Engineer: The target is an HPt domain-containing protein from Gammaproteobacteria, possibly just one domain of it: MLMVWNRTLTGNDPQIEALCRRYIASLGDKRAALEAAWRGCCADGDRESALRELASLAHRLAGSAGSYGFDELGLQARNVDRLASILLANPASTAGKNLAFEVTGLLDAIDAARQQS

The starting binder is: QSLLSKGYFLIRVTVDEYGGDYGDYYVLFKNKELAIKFLELYTRAVDSGYVDDDEDDDDDIPPVVEVEDEEEVRRLARRLARRYFRRRR

Predicted structure:
């Protein structure tokens, strides 16, 4: 029988629970950084730098969340990363029309992951 | 199948391949300690956004990978994290 680490892994293993709790605890700082980068995207100033930071933070979150069983969080992070990256490559793109909605969805997904028991 | 009878641990790793497409890799570990070590190393590399570029890693990584010891864990974690960032930037 294969033991899957992420969402299909079930049990009361203290080491696994501690690792997951540590990851969940890290999500607070990640949320704060994402929110700050998004405020930079919305402010007057260096929008390109703020958008690059938003994409970088989203990309990093997308890379780890699924391995901890947070598939929805990972999906939302990928959406923000994708839209921000499109805008970086093509500032005239209409991808920006949905970025605020996707950032809101990502922050909500982090909040949901932090509340998960 | 011997893997099912042996109680291997499996971690799924999702890697950004190109243009928003993601590919999955399944890493198999003979014990929990190797799986925990891999996850810690991979998460650290991905969270920092930095991966050492001193290895040539153009060889394909098979979609199912079995690792046998801590050295292989460290190498694979670095290879997968590097792949995750190489094609995006």
């Amino acid at each position: 029988m294969l033991m899957v680490w992420n969402r299909t892994l079930t049990g009361n293993d203290p080491q696994i629970e501690a690792l997951c709790r540590r990851y969940i605890a890290s999500l607070g700082d990640k949320r704060a950084a994402l929110e700050a980068a998004w405020r930079g995207c919305c402010a007057d100033g260096d929008r390109e730098s703020a958008l690059r930071e938003l994409a970088s933070l989203a990309h990093r979150l997308a890379g780890s969340a699924g391995s901890y069983g947070f598939d929805e969080l990972g999906l939302q992070a990928r959406n923000v990363d994708r839209l921000a990256s499109i805008l970086l490559a093509n500032p005239a793109s209409t991808a920006g029309k949905n970025l605020a909605f996707e950032v809101t969805g990502l922050l909500d997904a982090i909040d949901a992951a932090r509340q998960q028991s | 199948q011997s893997l099912l009878s042996k109680g291997y641990f499996l971690i799924r790793v999702t890697v950004d391949e190109y243009g928003g497409d993601y590919g999955d890799y399944y890493v198999l570990f003979k014990n929990k300690e190797l799986a925990i070590k891999f996850l810690e190393l991979y998460t650290r590399a991905v969270d920092s956004g930095y991966v050492d570029d001193d290895e040539d890693d153009d060889d394909d990584i098979p979609p199912v990978v079995e690792v046998e010891d801590e050295e292989e864990v460290r190498r694979l974690a670095r290879r997968l994290a590097r792949r995750y960032f190489r094609r995006r930037r």

Where do they meet?

Analyst: Mostly along the target's helices. Binder helix 1 lies against target L19, Y23, R60, G63 and Y68, helix 2 covers target H59, and strand 1 pairs with the target's backbone at M3 and W5. All structures and binding effects here come from computation, not measurement.

Engineer: What do the binder substitutions V46Q and R89H do?

Analyst: V46 in helix 1 rests against target R60 and G63, while terminal R89 grazes target S56. Predicted affinity falls, and the mutant cannot be placed reliably. Glutamine may be too long and polar for valine's spot.

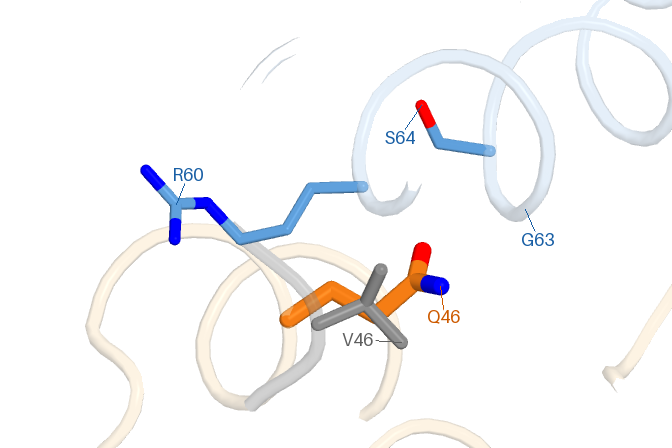
Binder V46Q by target R60, G63 and S64, with the old side chain gray, the new orange and target residues blue. The close-ups each come from a single predicted structure, whose polar contacts are dashed; only those that persist from model to model count as bonds in the text.

Engineer: What about S5A with R87G?

Analyst: Neither loop residue S5 nor R87 in helix 2 steadily contacts the target. The pair is predicted to be harmless but is not kept. The replacements make no lasting contact either, which probably explains it.

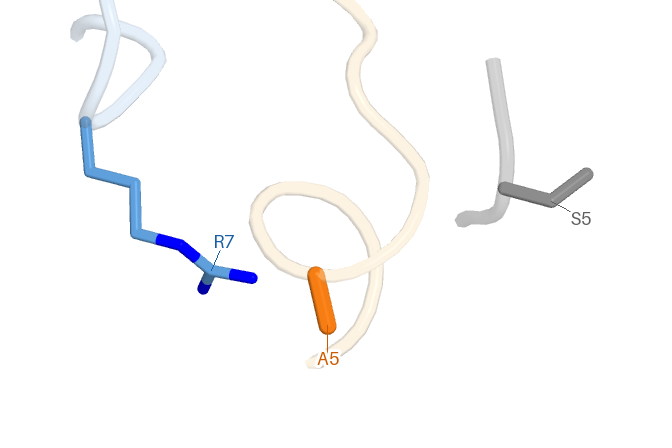
Binder S5A near target R7, with the old binder overlaid on the new pose.

Engineer: And Y42M with Y84R?

Analyst: Y42 in helix 1 brushes target G63, and Y84 in helix 2 lies against target H59 and G63, hydrogen-bonding to their backbone. This is a predicted loss, with no dependable binding geometry. Removing both rings may cost packing.

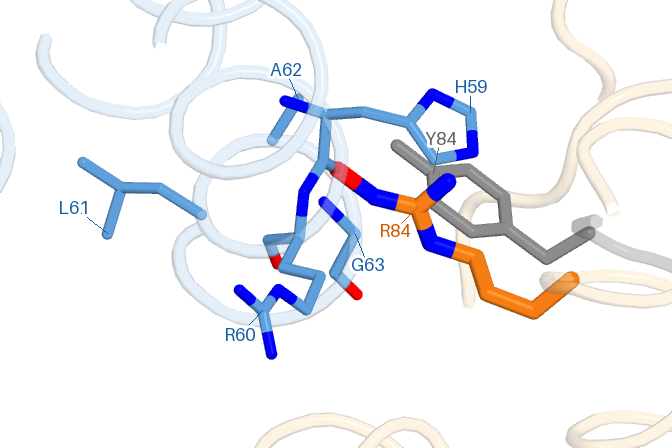
Binder Y84R beside target H59 through G63.

Engineer: How do T43G and V46A fare?

Analyst: T43 in helix 1 touches target Y23 and hydrogen-bonds to target Y68, a turn from the binder's V46. The mutant underperforms in silico. Its placement is uncertain, but the smaller residues plausibly leave gaps.

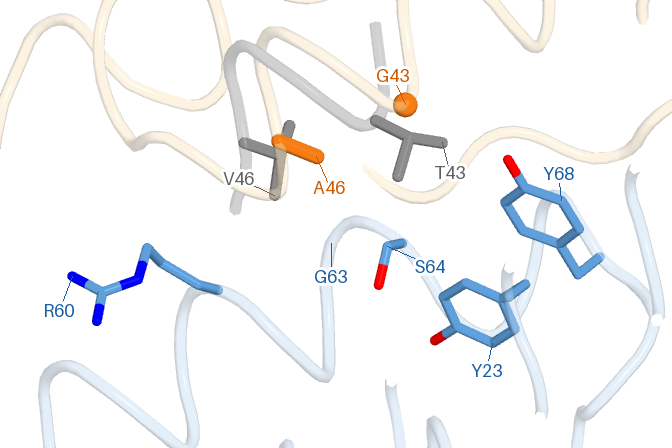
Binder T43G and V46A among target Y23, R60, G63 and Y68.

Engineer: Suppose the substitutions are F9S and R88S.

Analyst: F9 in strand 1 leans on target M3. R88 in helix 2 hydrogen-bonds to target H59 and forms a salt bridge with target D81. The pair is predicted to diminish binding. No trustworthy pose emerges, though serine seems too short for either role.

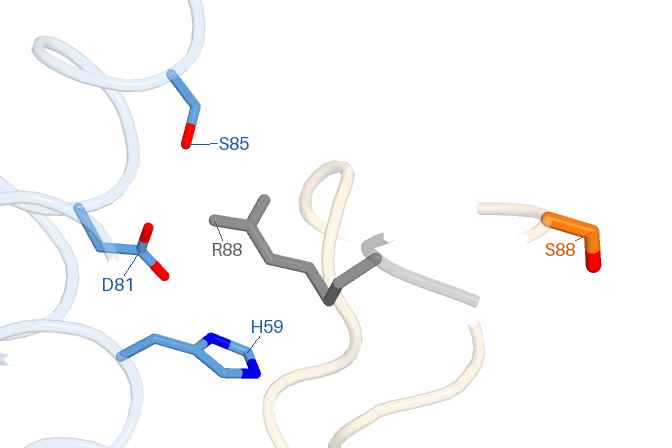
Binder R88S, overlaid on the earlier pose, near target H59, D81 and S85.

Engineer: What about Y42F with Y84I?

Analyst: Both tyrosines meet target G63, and predicted affinity holds about level without them, so the starting design remains the current lead. I84 loses tyrosine's side-chain hydrogen bonds but still covers target H59 and G63. The binder shifts and its R87 gains a salt bridge to target D81, perhaps compensating.

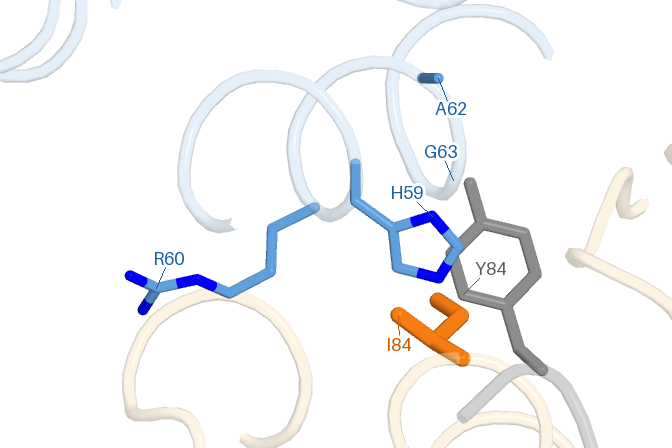
Binder Y84I beside target H59, R60, A62 and G63.

Engineer: And L3F with R12K?

Analyst: Loop residue L3 skims target L2, and R12 in strand 1 skims target N6, S67 and D71. The predicted effect is neutral, and neither is kept. F3 has no stable contact and K12 only grazes target S67, so little seems at stake in this pose.

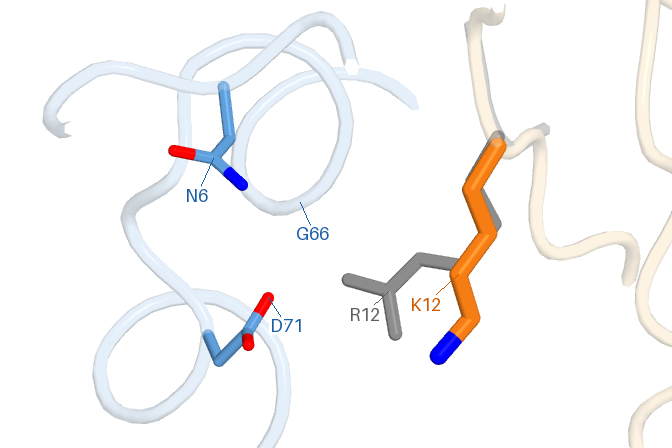
Binder R12K near target N6, G66 and D71.

Engineer: What happens with D16S and K37L?

Analyst: D16 in strand 1 touches target H59 and sits near the negative charge of target D81. K37 in helix 1 has no steady partner. Predicted affinity rises, making this the current lead. S16 brushes target H59, and L37 stays off the interface. Less charge repulsion may help here, but neither substitution is isolated.

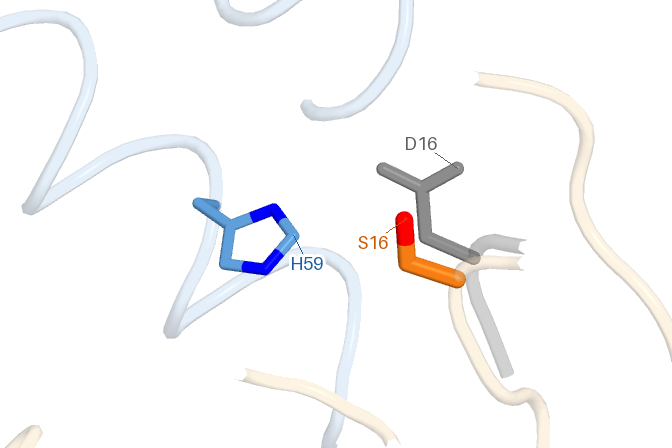
Binder D16S next to target H59.

Engineer: On that background, what about K32H and V46Y?

Analyst: K32 in helix 1 forms a salt bridge with target D13 and hydrogen-bonds to target Q15, while V46 meets target R60 and G63. The pair is predicted to be harmful. H32 trades the salt bridge for a hydrogen bond, and Y46 loses target R60, suggesting weaker charge pairing and poorer fit.

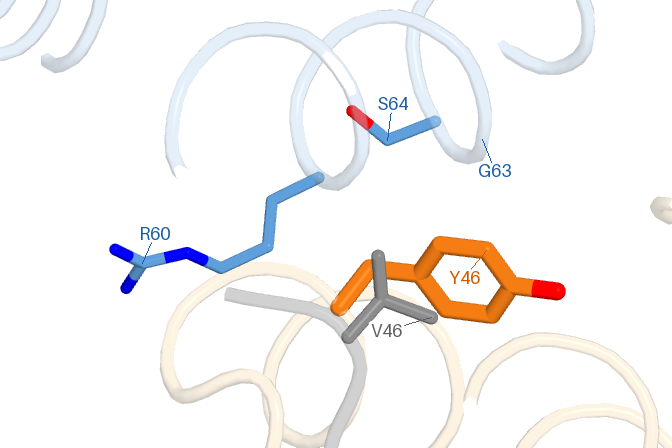
Binder V46Y by target R60, G63 and S64.

Engineer: And L4M with Y22W?

Analyst: Loop residue L4 touches target L2. Y22 in strand 2 rests on target R78 and hydrogen-bonds to target D81. The result is a predicted loss. The pose shifts, M4 and binder L10 let go of target L2, and W22 keeps only the packing, so the missing hydroxyl may contribute.

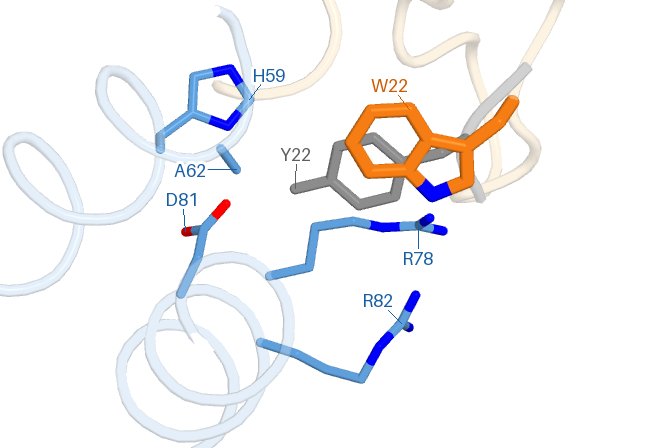
Binder Y22W near target H59, R78 and D81.

Engineer: What do L10P and Y84H do?

Analyst: L10 in strand 1 pairs its backbone with target M3 and W5, and Y84 sits on target H59 and G63. The predicted gain is large, and both enter the current lead. P10, lacking a backbone NH, loses the pairing but touches target M3. H84 retains tyrosine's contacts. Binder Y26 replaces L4 against target L2, and binder Y42 hydrogen-bonds to target G63's backbone. The smaller ring may seat better, though the credit cannot be divided.

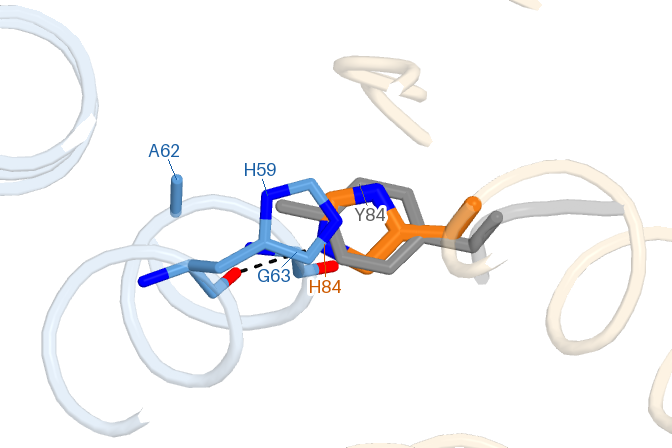
Binder Y84H beside target H59, A62 and G63.

Engineer: How about P10F with V46Y?

Analyst: P10 contacts target M3, and V46 target R60 and G63. Predicted affinity falls. F10 moves to target V4, binder Y26 leaves target L2, and Y46 swaps target R60 for S64. Tyrosine again may be too bulky.

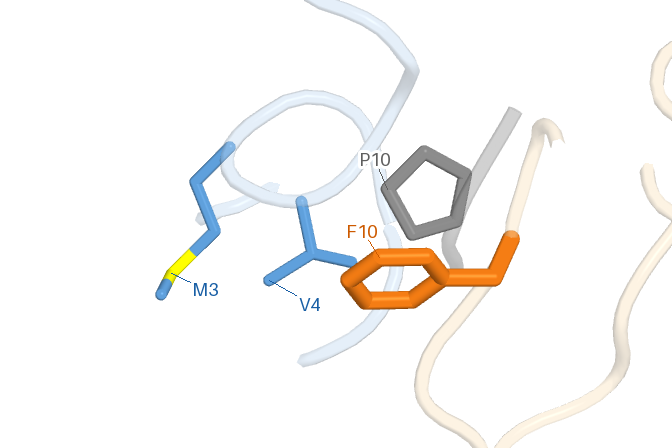
Binder P10F near target M3 and V4.

Engineer: And S16D with V67A?

Analyst: S16 makes a backbone hydrogen bond to target H59, while V67 in strand 3 has no regular contact. The pair is predicted to boost binding and is carried forward. D16 rests on target H59, A67 stays uninvolved, and binder R88 regains target H59 and D81, possibly explaining the gain. So aspartate at 16 is not simply a liability.

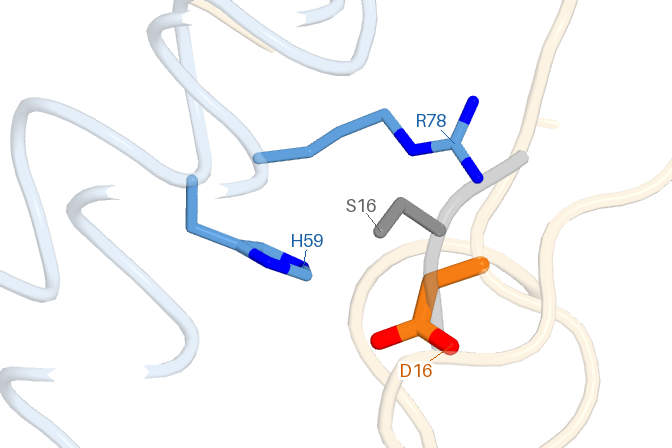
Binder S16D near target H59 and R78.

Engineer: What about H84T with R88Y?

Analyst: Both old residues hydrogen-bond to target H59, and R88 pairs with target D81. Predicted affinity falls sharply. T84 keeps only a backbone hydrogen bond, Y88 hydrogen-bonds to target A55 and D81 without a salt bridge, and binder F85 loses target H59 and R60. Helix 2's grip apparently loosens.

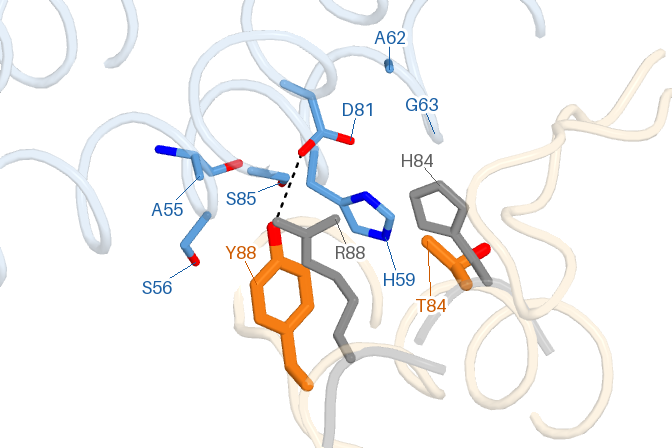
Binder H84T and R88Y among target A55, H59, G63 and D81.

Engineer: How do K32E and V46A fare?

Analyst: K32 pairs with target D13, and V46 fits against target R60 and G63. The mutant underperforms in silico. E32 puts like charges together, A46 merely skims target R60 and S64, and binder Y42 loses target G63. Repulsion and lost packing probably both count.

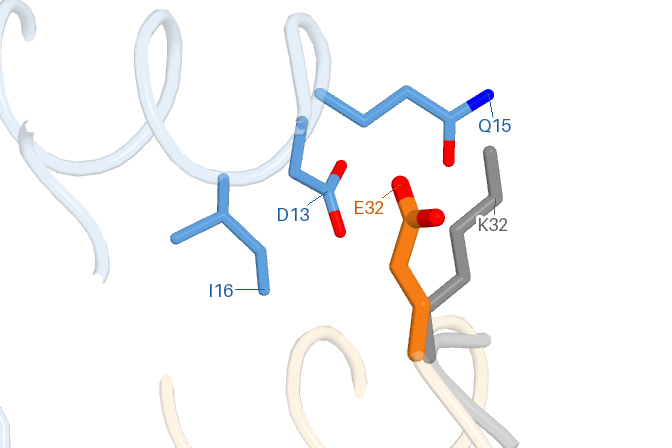
Binder K32E near target D13, Q15 and I16.

Engineer: And P10L with H84Y?

Analyst: P10 now just grazes target N6, while H84 bonds to target H59 and G63. Restoring the original residues brings a large predicted loss. L10 reaches target L2 and W5, but Y84 lacks histidine's bond to the target H59 side chain, and binder I11, D16 and Y22 each lose packing. That suggests the proline and histidine combination helps other residues settle.

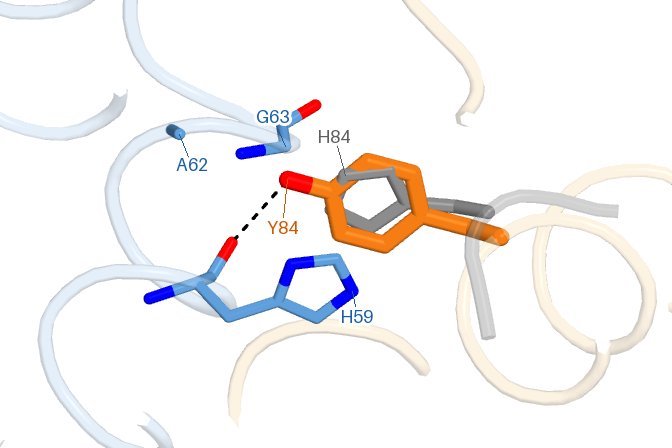
Binder H84Y beside target H59, A62 and G63.

Engineer: What happens with T14S and H84L?

Analyst: T14 in strand 1 lightly meets target A62 and G63, near where H84 bonds. The pair is predicted to diminish binding. S14 stays marginal, while L84 covers target H59 and G63 without side-chain hydrogen bonds. Binder R12 and Y22 gain contacts as L39, V46 and R88 lose some. Packing alone seems not to replace histidine.

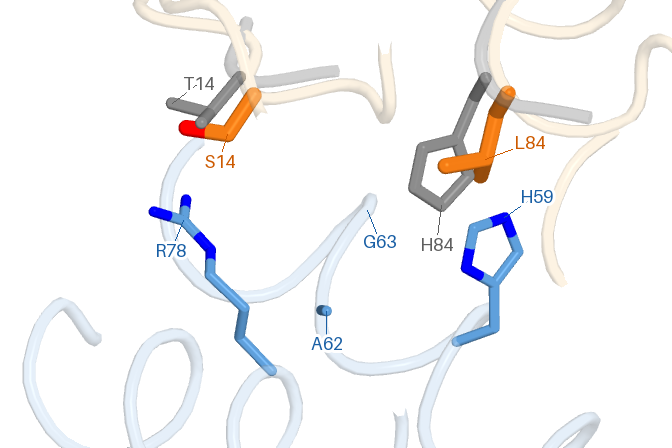
Binder H84L and T14S by target H59, A62, G63 and R78.

Engineer: And R12A with V46A?

Analyst: R12 now hydrogen-bonds to target G66 and S67 and forms a salt bridge with target D71. V46 still meets target R60 and G63. The mutant is predicted to be very harmful. A12 retains only the backbone bond to target S67, A46 makes glancing contact, and binder L39, Y42 and F85 lose interactions. Both alanines are probably too short.

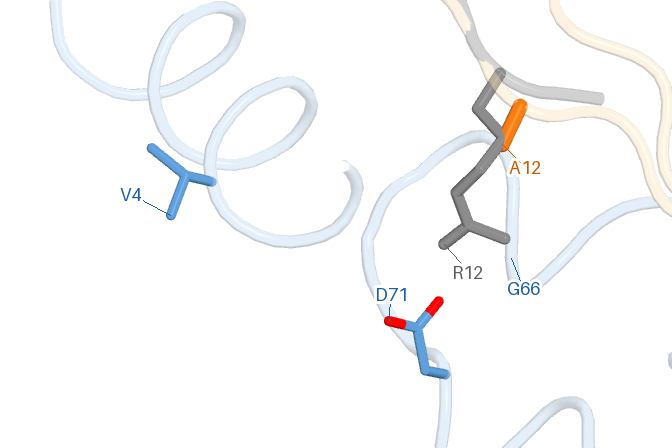
Binder R12A near target V4, G66 and D71.

Engineer: Which design is best overall?

Analyst: The one carrying L10P, K37L, V67A and Y84H, which far outperforms the start in silico and has a confidently modelled interface: QSLLSKGYFPIRVTVDEYGGDYGDYYVLFKNKELAILFLELYTRAVDSGYVDDDEDDDDDIPPVVEAEDEEEVRRLARRLARRHFRRRR

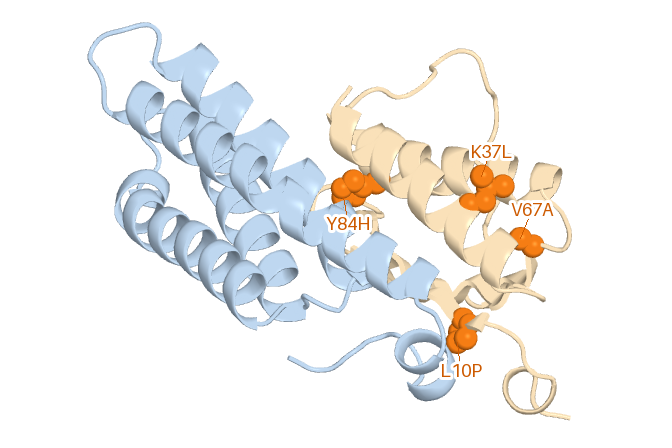
The final complex, target pale blue and binder pale orange, with side chains that differ from the start as orange spheres.

Engineer: What does this target want from a binder?

Analyst: The predictions favor a compact, hydrogen-bonding histidine at binder position 84 against target H59 and G63, together with proline at 10. They favor valine at 46 against target R60 and G63, and positive side chains at 12, 32 and 88 facing target D71, D13 and D81, respectively. Binder Y22, Y42 and T43 offer packing and hydroxyl groups. Binder I36, L39 and F85 add hydrophobic contact, and E40 and D47 pair with target R22 and K30, though none of those five is varied.

The predictions argue against shrinking or enlarging binder V46, removing those positive charges, or replacing H84 with tyrosine, threonine or leucine. Since every mutant carries two substitutions, each single-position preference remains an inference.